The target was RNA polymerase subunit sigma-24 from unclassified Opitutaceae.

Target sequence: MNQAPDALSVHGLIAEALVRHEATLFRYATRLLHDADQARDIVQETFAALGSTPPAAWADHTGAWLFTVCRRKALNVLRKQGRMTLLDDEATGRIPSPEADPAALLQHAEDRQQILALVSALPPAQREIVRLRYQEGFSYQEIGEITGRSANHVGVLLHTAVQSMRREWEASNNR

Starting minibinder sequence: MTAREFLEEIERLAEEDPEFSRRAYPVLRGFLDDPDDILIAQLYLQFVSPEAAARFEAFRRRRRR

Modelled complex:
């Protein structure tokens, strides 16, 4: 029989969540907001919300819960600032950014730059979902919860994104 | 996931899969300096060995629980 966590156990769960998720949640918030100070505030608010929420609501899926709350808070900031269209599929410009980082001097640096450029060329919804899947390791269902999409729709978007990037990767590297 | 945890899993995959060991592992080891490195390594796996990428992602999901 599992007992409800006591205060010391809850404090330990929150501390573990900070160690595991704070840095990556900050980078995620920064990508949404393009403002490190606002991102830091949103991350702090997100962990404050974690600490005031019973662990039964989040402890089995702490990462997905944190990203869901963080995304909601970041979108509220963007909405108040009139920037909500930066995340809307309707506003997506599909124009690739051709910028290359000239600091790449190693073979792995060239591959690294190419892959990052492929991600940057994706529509914004696909970019977000690709990072949630492959950088953060969330399941299709978890990404659906974070982004407000069905798991099936997440799968379609991921497949489309990976196939388009793979096609471009192969064209560049099989010449 | 930390760069250390990612490296440990790709080393396990390299022990189990000679093609992965030859083609992918040396490139992936070179990516481990930056938080974006896990994204880059995962996409590289998707491009060259979808089977190894799926095994790695299943491992990450189990460890995240």
């Amino acid at each position: 029989m599992n007992q409800a966590p006591d205060a010391l156990s809850v404090h330990g769960l929150i501390a573990e969540a900070l160690v595991r998720h704070e840095a990556t949640l900050f980078r995620y918030a920064t990508r949404l907001l393009h403002d490190a100070d606002q991102a830091r505030d949103i991350v702090q608010e997100t962990f404050a919300a974690l600490g005031s929420t019973p662990p039964a609501a989040w402890a089995d899926h702490t990462g997905a819960w944190l990203f869901t709350v963080c995304r909601r808070k970041a979108l509220n900031v963007l909405r108040k600032q009139g920037r909500m269209t930066l995340l809307d599929d309707e506003a997506t410009g599909r124009i690739p950014s051709p910028e290359a980082d000239p600091a790449a001097l190693l073979q792995h640096a060239e591959d690294r730059q190419q892959i990052l450029a492929l991600v940057s060329a994706l529509p914004p919804a696909q970019r977000e979902i690709v990072r949630l899947r492959y950088q953060e390791g969330f399941s299709y269902q978890e990404i659906g919860e974070i982004t407000g999409r069905s798991a099936n729709h997440v799968g379609v978007l991921l497949h489309t994104a990976v196939q388009s990037m793979r096609r471009e990767w192969e064209a560049s590297n099989n010449r | 996931m930390t760069a250390r945890e990612f490296l440990e899993e790709i080393e396990r995959l390299a022990e189990e899969d000679p093609e992965f060991s030859r083609r992918a592992y040396p490139v992936l080891r070179g990516f481990l300096d930056d938080p974006d490195d896990i994204l880059i390594a995962q996409l590289y796996l998707q491009f060259v060995s979808p089977e190894a990428a799926a095994r790695f992602e299943a491992f990450r999901r189990r460890r995240r629980r």

All structures and effects on binding described here came from computation, not from measurement.

Round 1 introduced I38F/I40M/R61S, and predicted affinity decreased. Binder Ile40 had rested against target Arg112, Ile115 and Leu116, while binder Ile38 grazed target Tyr134 and Gln135. The mutant could not be placed reliably, so contacts offered no explanation, and the starting design was retained.

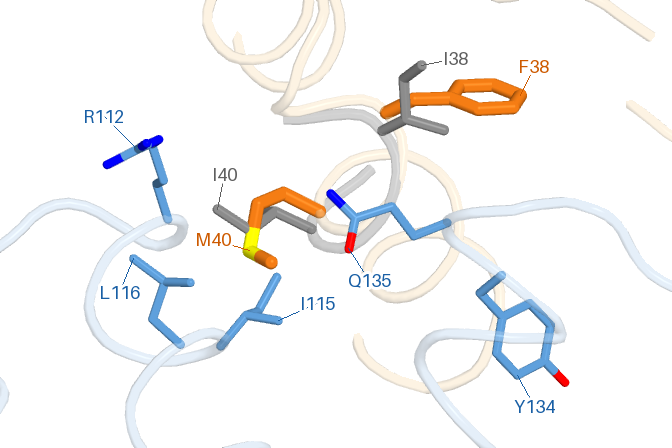
I40M and I38F near target Arg112, Ile115, Leu116, Tyr134 and Gln135, with old side chains gray, new ones orange and target residues blue. The close-ups each come from a single predicted structure, whose polar contacts are dashed; the description keeps to bonds found in a majority of the models.

Round 2 tried I38L/I40V, and predicted binding improved. The binder's smaller Val40 still reached target Arg112, Ile115 and Leu116, and its Leu38 remained peripheral. Binder Leu39 and Gln46 gained contacts with target Tyr134 and Val162, respectively. Their helix may have settled more comfortably, although neither mutation could be credited alone. Both were carried forward.

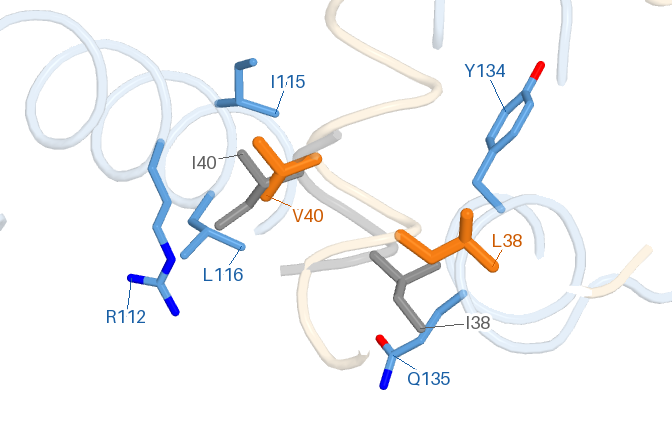
I40V and I38L beside target Arg112, Ile115, Leu116, Tyr134 and Gln135.

With D36E/Y44R in round 3, computed binding went down relative to the best design so far. Binder Glu36 formed salt bridges with target Arg31, Arg112 and Arg131, where aspartate had made no lasting contact. Binder Arg44 paired with target Asp111 but also inherited tyrosine's place against target Ile115 and Trp169. A charge on that nonpolar patch may have cost more than the bridges returned, and the pair was dropped.

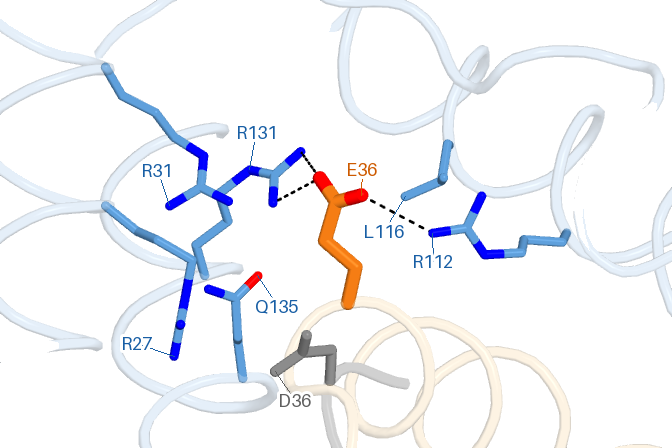
D36E among target Arg31, Arg112, Leu116 and Arg131.

The F31W/L39E variant of round 4 was expected to be a weaker binder and was set aside. Binder Trp31 reached beyond target Arg112 to Asp111 and Ile115. Binder Glu39 gained a salt bridge to target Arg131 but lacked leucine's backbone hydrogen bond to target Tyr134. Stripping water from a carboxylate beside that aromatic ring was one plausible cost.

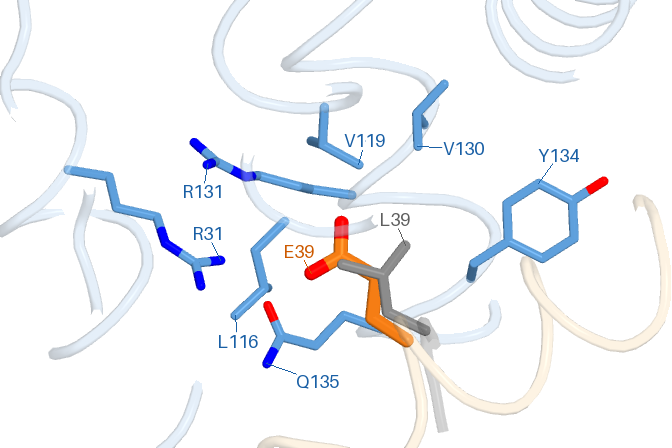
L39E near target Arg131, Tyr134 and Gln135.

In round 5, L38E/F47N sharply reduced predicted binding and was discarded. Binder Leu38 had contributed little contact, but Phe47 had nestled among target Ile115, Leu118, Met165, Arg166 and Trp169. No dependable structure emerged for the mutant, so loss of this hydrophobic anchor was only a likely explanation.

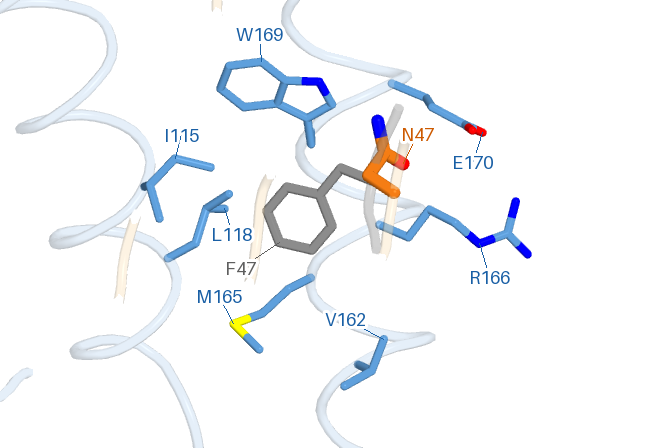
F47N with target Ile115, Leu118, Met165, Arg166 and Trp169.

Round 6 combined G30D/F31L/D37G, and predicted affinity increased. Binder Asp30 lay against target His108 and hydrogen-bonded to it, a contact glycine had not offered. Binder Leu31 preserved the packing against target Arg112, while Gly37 gave up a salt bridge to that arginine. The new histidine contact may have outweighed this loss, but the effects were not separated. All three mutations were kept.

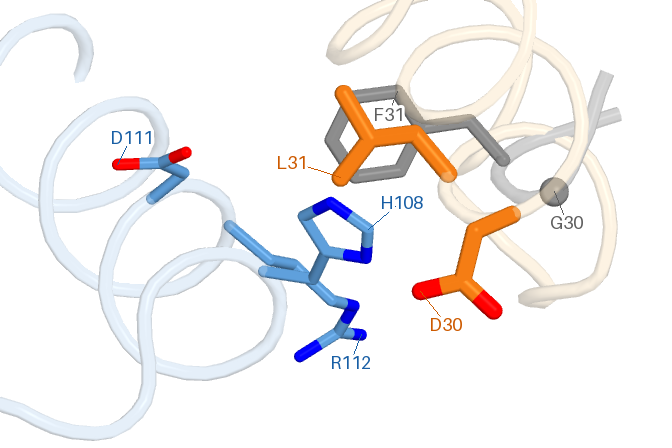
F31L and G30D beside target His108, Asp111 and Arg112.

After V40Y/P50D in round 7, the design was less likely to bind, by the model. Binder Tyr40 touched the same residues as valine, and Asp50 replaced proline's packing against target Arg166 with a salt bridge. However, binder Tyr44 lost contact with target Ile115 and Trp169, suggesting that the bulky ring one helical turn away had displaced it. Neither mutation was retained.

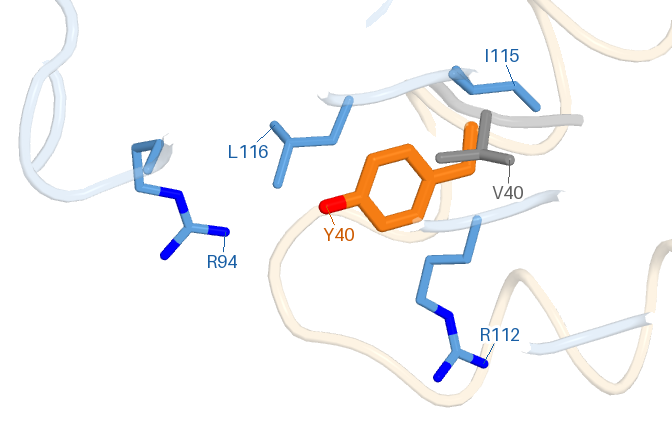
V40Y against target Arg112, Ile115 and Leu116.

Round 8 made Y44H/R60F, and computed binding went down steeply. Binder His44 still met target Ile115 and Trp169, but with a smaller, more polar ring. Binder Phe60 lost arginine's contact with target Arg133, and binder Asp30 and Leu31 disengaged from target His108 and Arg112. Such scattered losses suggested that the whole binder had shifted, and the variant was rejected.

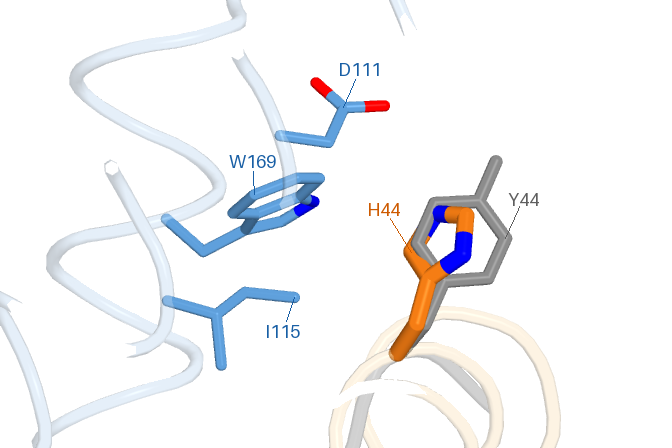
Y44H near target Asp111, Ile115 and Trp169.

In round 9, D34G alone increased predicted affinity and joined the best design so far. It removed the salt bridge between binder Asp34 and target Arg112. In exchange, that arginine gained a hydrogen bond to the backbone of binder Leu31 and contact with binder Pro35, while binder Asp36 reached target Leu116. Glycine's small size and flexibility probably let the loop fit more closely.

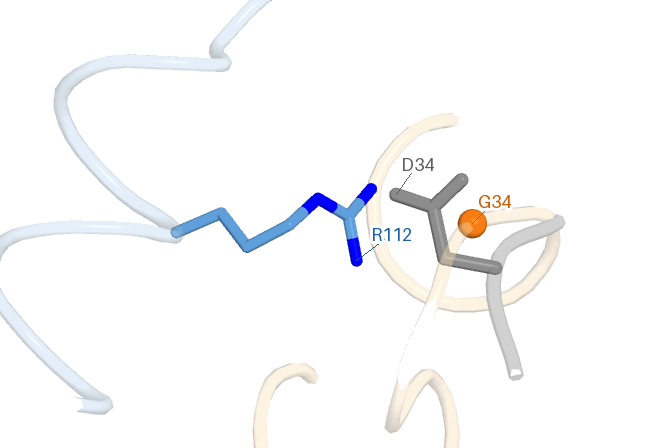
D34G next to target Arg112.

Round 10 brought M1L/R61Q, and computed binding went up. Binder Leu1 formed a hydrogen bond, backbone to backbone, with target Gly137, which methionine had only brushed. Binder Gln61 made slight contact with target Tyr140, and binder Leu39 and Arg60 gained hydrogen bonds to the target backbone at Tyr134 and Gly137. This edge of the interface appeared better secured, and both mutations were adopted.

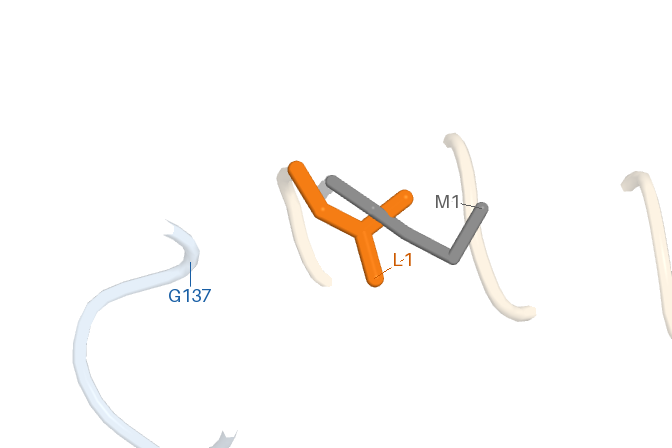
M1L beside target Gly137.

Q42D/Q46E, in round 11, reduced predicted binding and was not kept. Binder Glu46 added a salt bridge to target Arg166, but the shorter Asp42 lost glutamine's hydrogen bond to the backbone of target Tyr134. The hydrogen bonds gained in round 10 also disappeared, and the new charge pair apparently could not compensate.

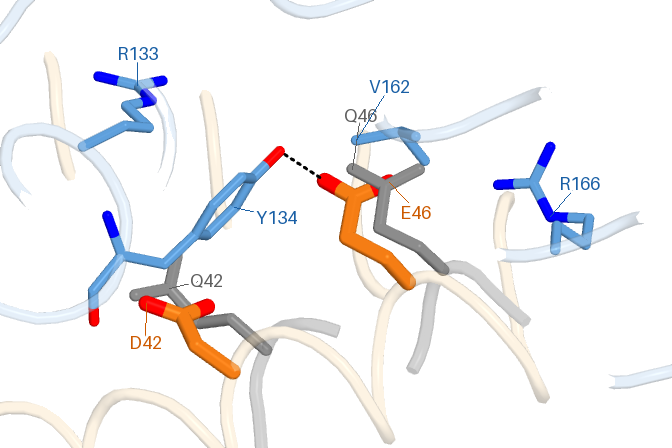
Q46E and Q42D with target Arg133, Tyr134, Val162 and Arg166.

Round 12 tested F47L/R60K, giving what was expected to be a weaker binder. Binder Leu47 still touched target Met165, Arg166 and Trp169 but no longer reached Ile115 or Leu118, suggesting that size mattered here as well as hydrophobicity. Binder Lys60 kept a positive charge near target Arg133 without arginine's packing there or its hydrogen bond to target Gly137. Both mutations were dropped.

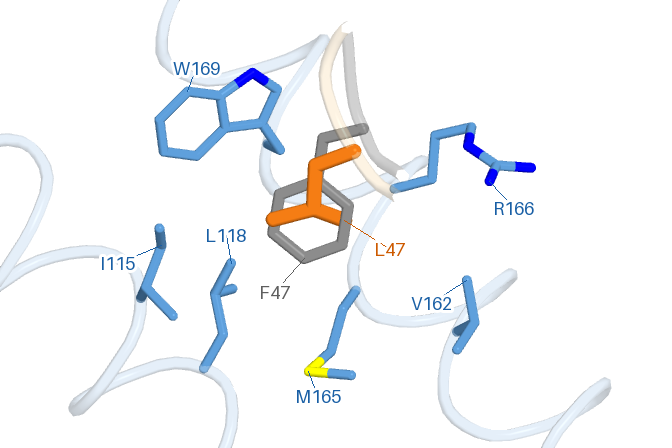
F47L among target Ile115, Leu118, Met165, Arg166 and Trp169.

With L1P/L31H in round 13, predicted affinity decreased, leaving the best design so far in place. Binder Pro1 lost the backbone hydrogen bond to target Gly137. Binder His31 only skimmed target His108 and Asp111, whereas leucine had held target Arg112 through packing and a backbone hydrogen bond. Either loss could have outweighed the salt bridges gained elsewhere.

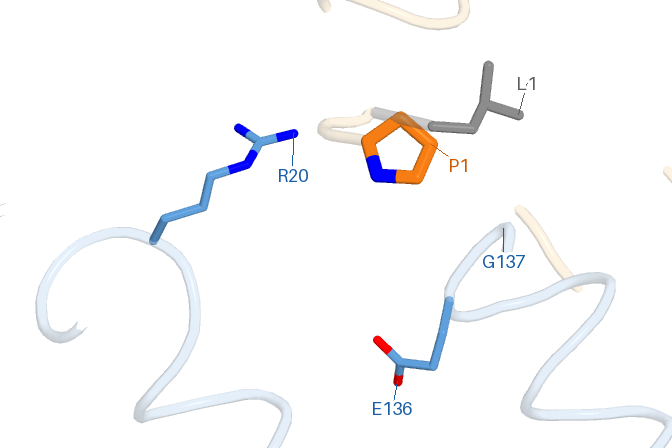
L1P near target Arg20, Glu136 and Gly137, with the old binder superimposed on the new pose.

The F47Q/P50V/R60K design of round 14 was far less likely to bind, by the model, and was discarded. Binder Gln47 hydrogen-bonded to the backbone of target Arg166 but retained phenylalanine's packing only at target Trp169. Binder Val50 touched target Arg166 as proline had. Since R60K was also present in round 12, the larger decline plausibly reflected a polar amide in the hydrophobic pocket, although P50V could have contributed.

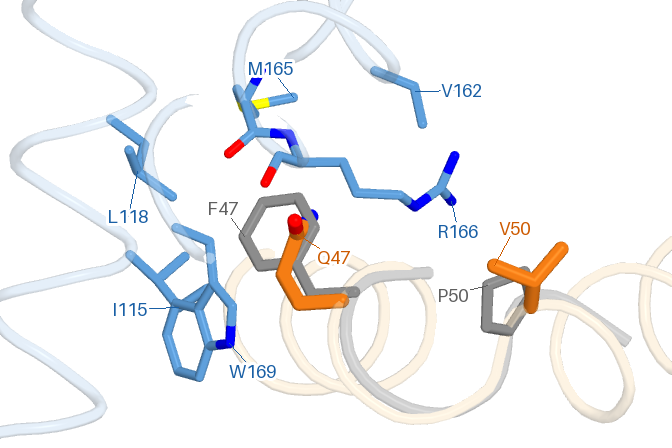
F47Q and P50V with target Ile115, Leu118, Met165, Arg166 and Trp169.

Round 15 introduced L1A/G34E, and computed binding went down. Binder Ala1 lost its hold on target Gly137. Binder Glu34 leaned against target Arg112, but the contacts gained in round 9 vanished, supporting the idea that the loop fitted better without a side chain there. The pair was not carried forward.

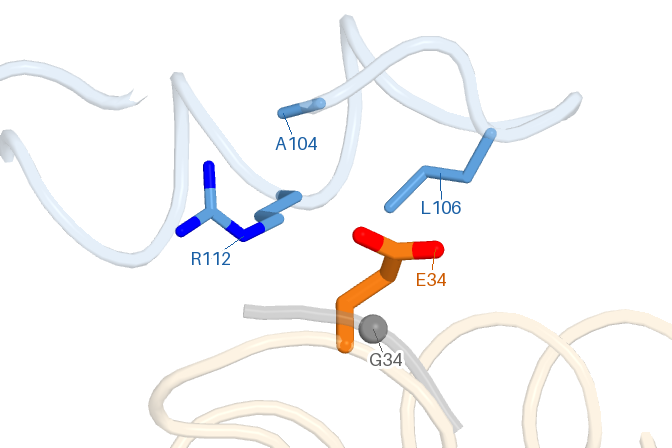
G34E near target Ala104, Leu106 and Arg112.

In round 16, V40E/Q46D greatly decreased predicted affinity and was rejected. Binder Glu40 and Asp46 formed salt bridges with target Arg112 and Arg166, respectively. Yet the glutamate placed a charge against target Ile115 and Leu116, and the aspartate lost glutamine's contacts with target Tyr134 and Val162. Partial burial of charge, together with backbone hydrogen bonds lost elsewhere, probably outweighed the bridges.

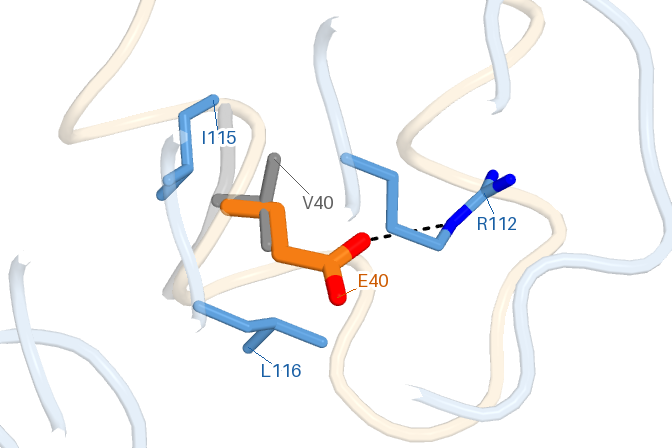
V40E against target Arg112, Ile115 and Leu116.

The best design overall came from round 10. It carried M1L/G30D/F31L/D34G/D37G/I38L/I40V/R61Q, had a confidently modelled interface, and was expected to be a much stronger binder than the starting design.

Final sequence: LTAREFLEEIERLAEEDPEFSRRAYPVLRDLLDGPDGLLVAQLYLQFVSPEAAARFEAFRQRRRR

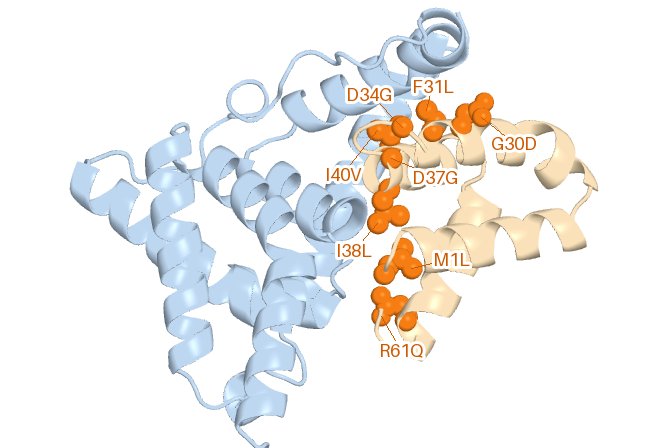
The final complex, with the target pale blue, the binder pale orange and side chains that differ from the start as orange spheres.

Taken together, the predictions favored a binder helix presenting a largely nonpolar face through Leu39, Val40, Leu43, Tyr44 and Phe47. Binder position 47 did best with phenylalanine filling the pocket around target Leu118, Met165 and Trp169, position 44 with tyrosine against target Ile115 and Trp169, and position 40 with a compact hydrophobic side chain beside target Leu116. Most of these preferences were inferred from combined mutations.

Around that core, the model favored hydrogen bonds and close backbone fit: binder Asp30 at target His108, binder Leu31 and a loop containing Gly34 at target Arg112, binder Gln42 and Gln46 at target Tyr134, and binder Leu1 and Arg60 at target Gly137. The changes to avoid, by these predictions, were smaller or polar residues at binder position 47, bulk at 40, and charges at 39, 40 or 44. Although the target offered many arginines, every variant that placed a new acidic side chain in a salt bridge with one had lower predicted affinity.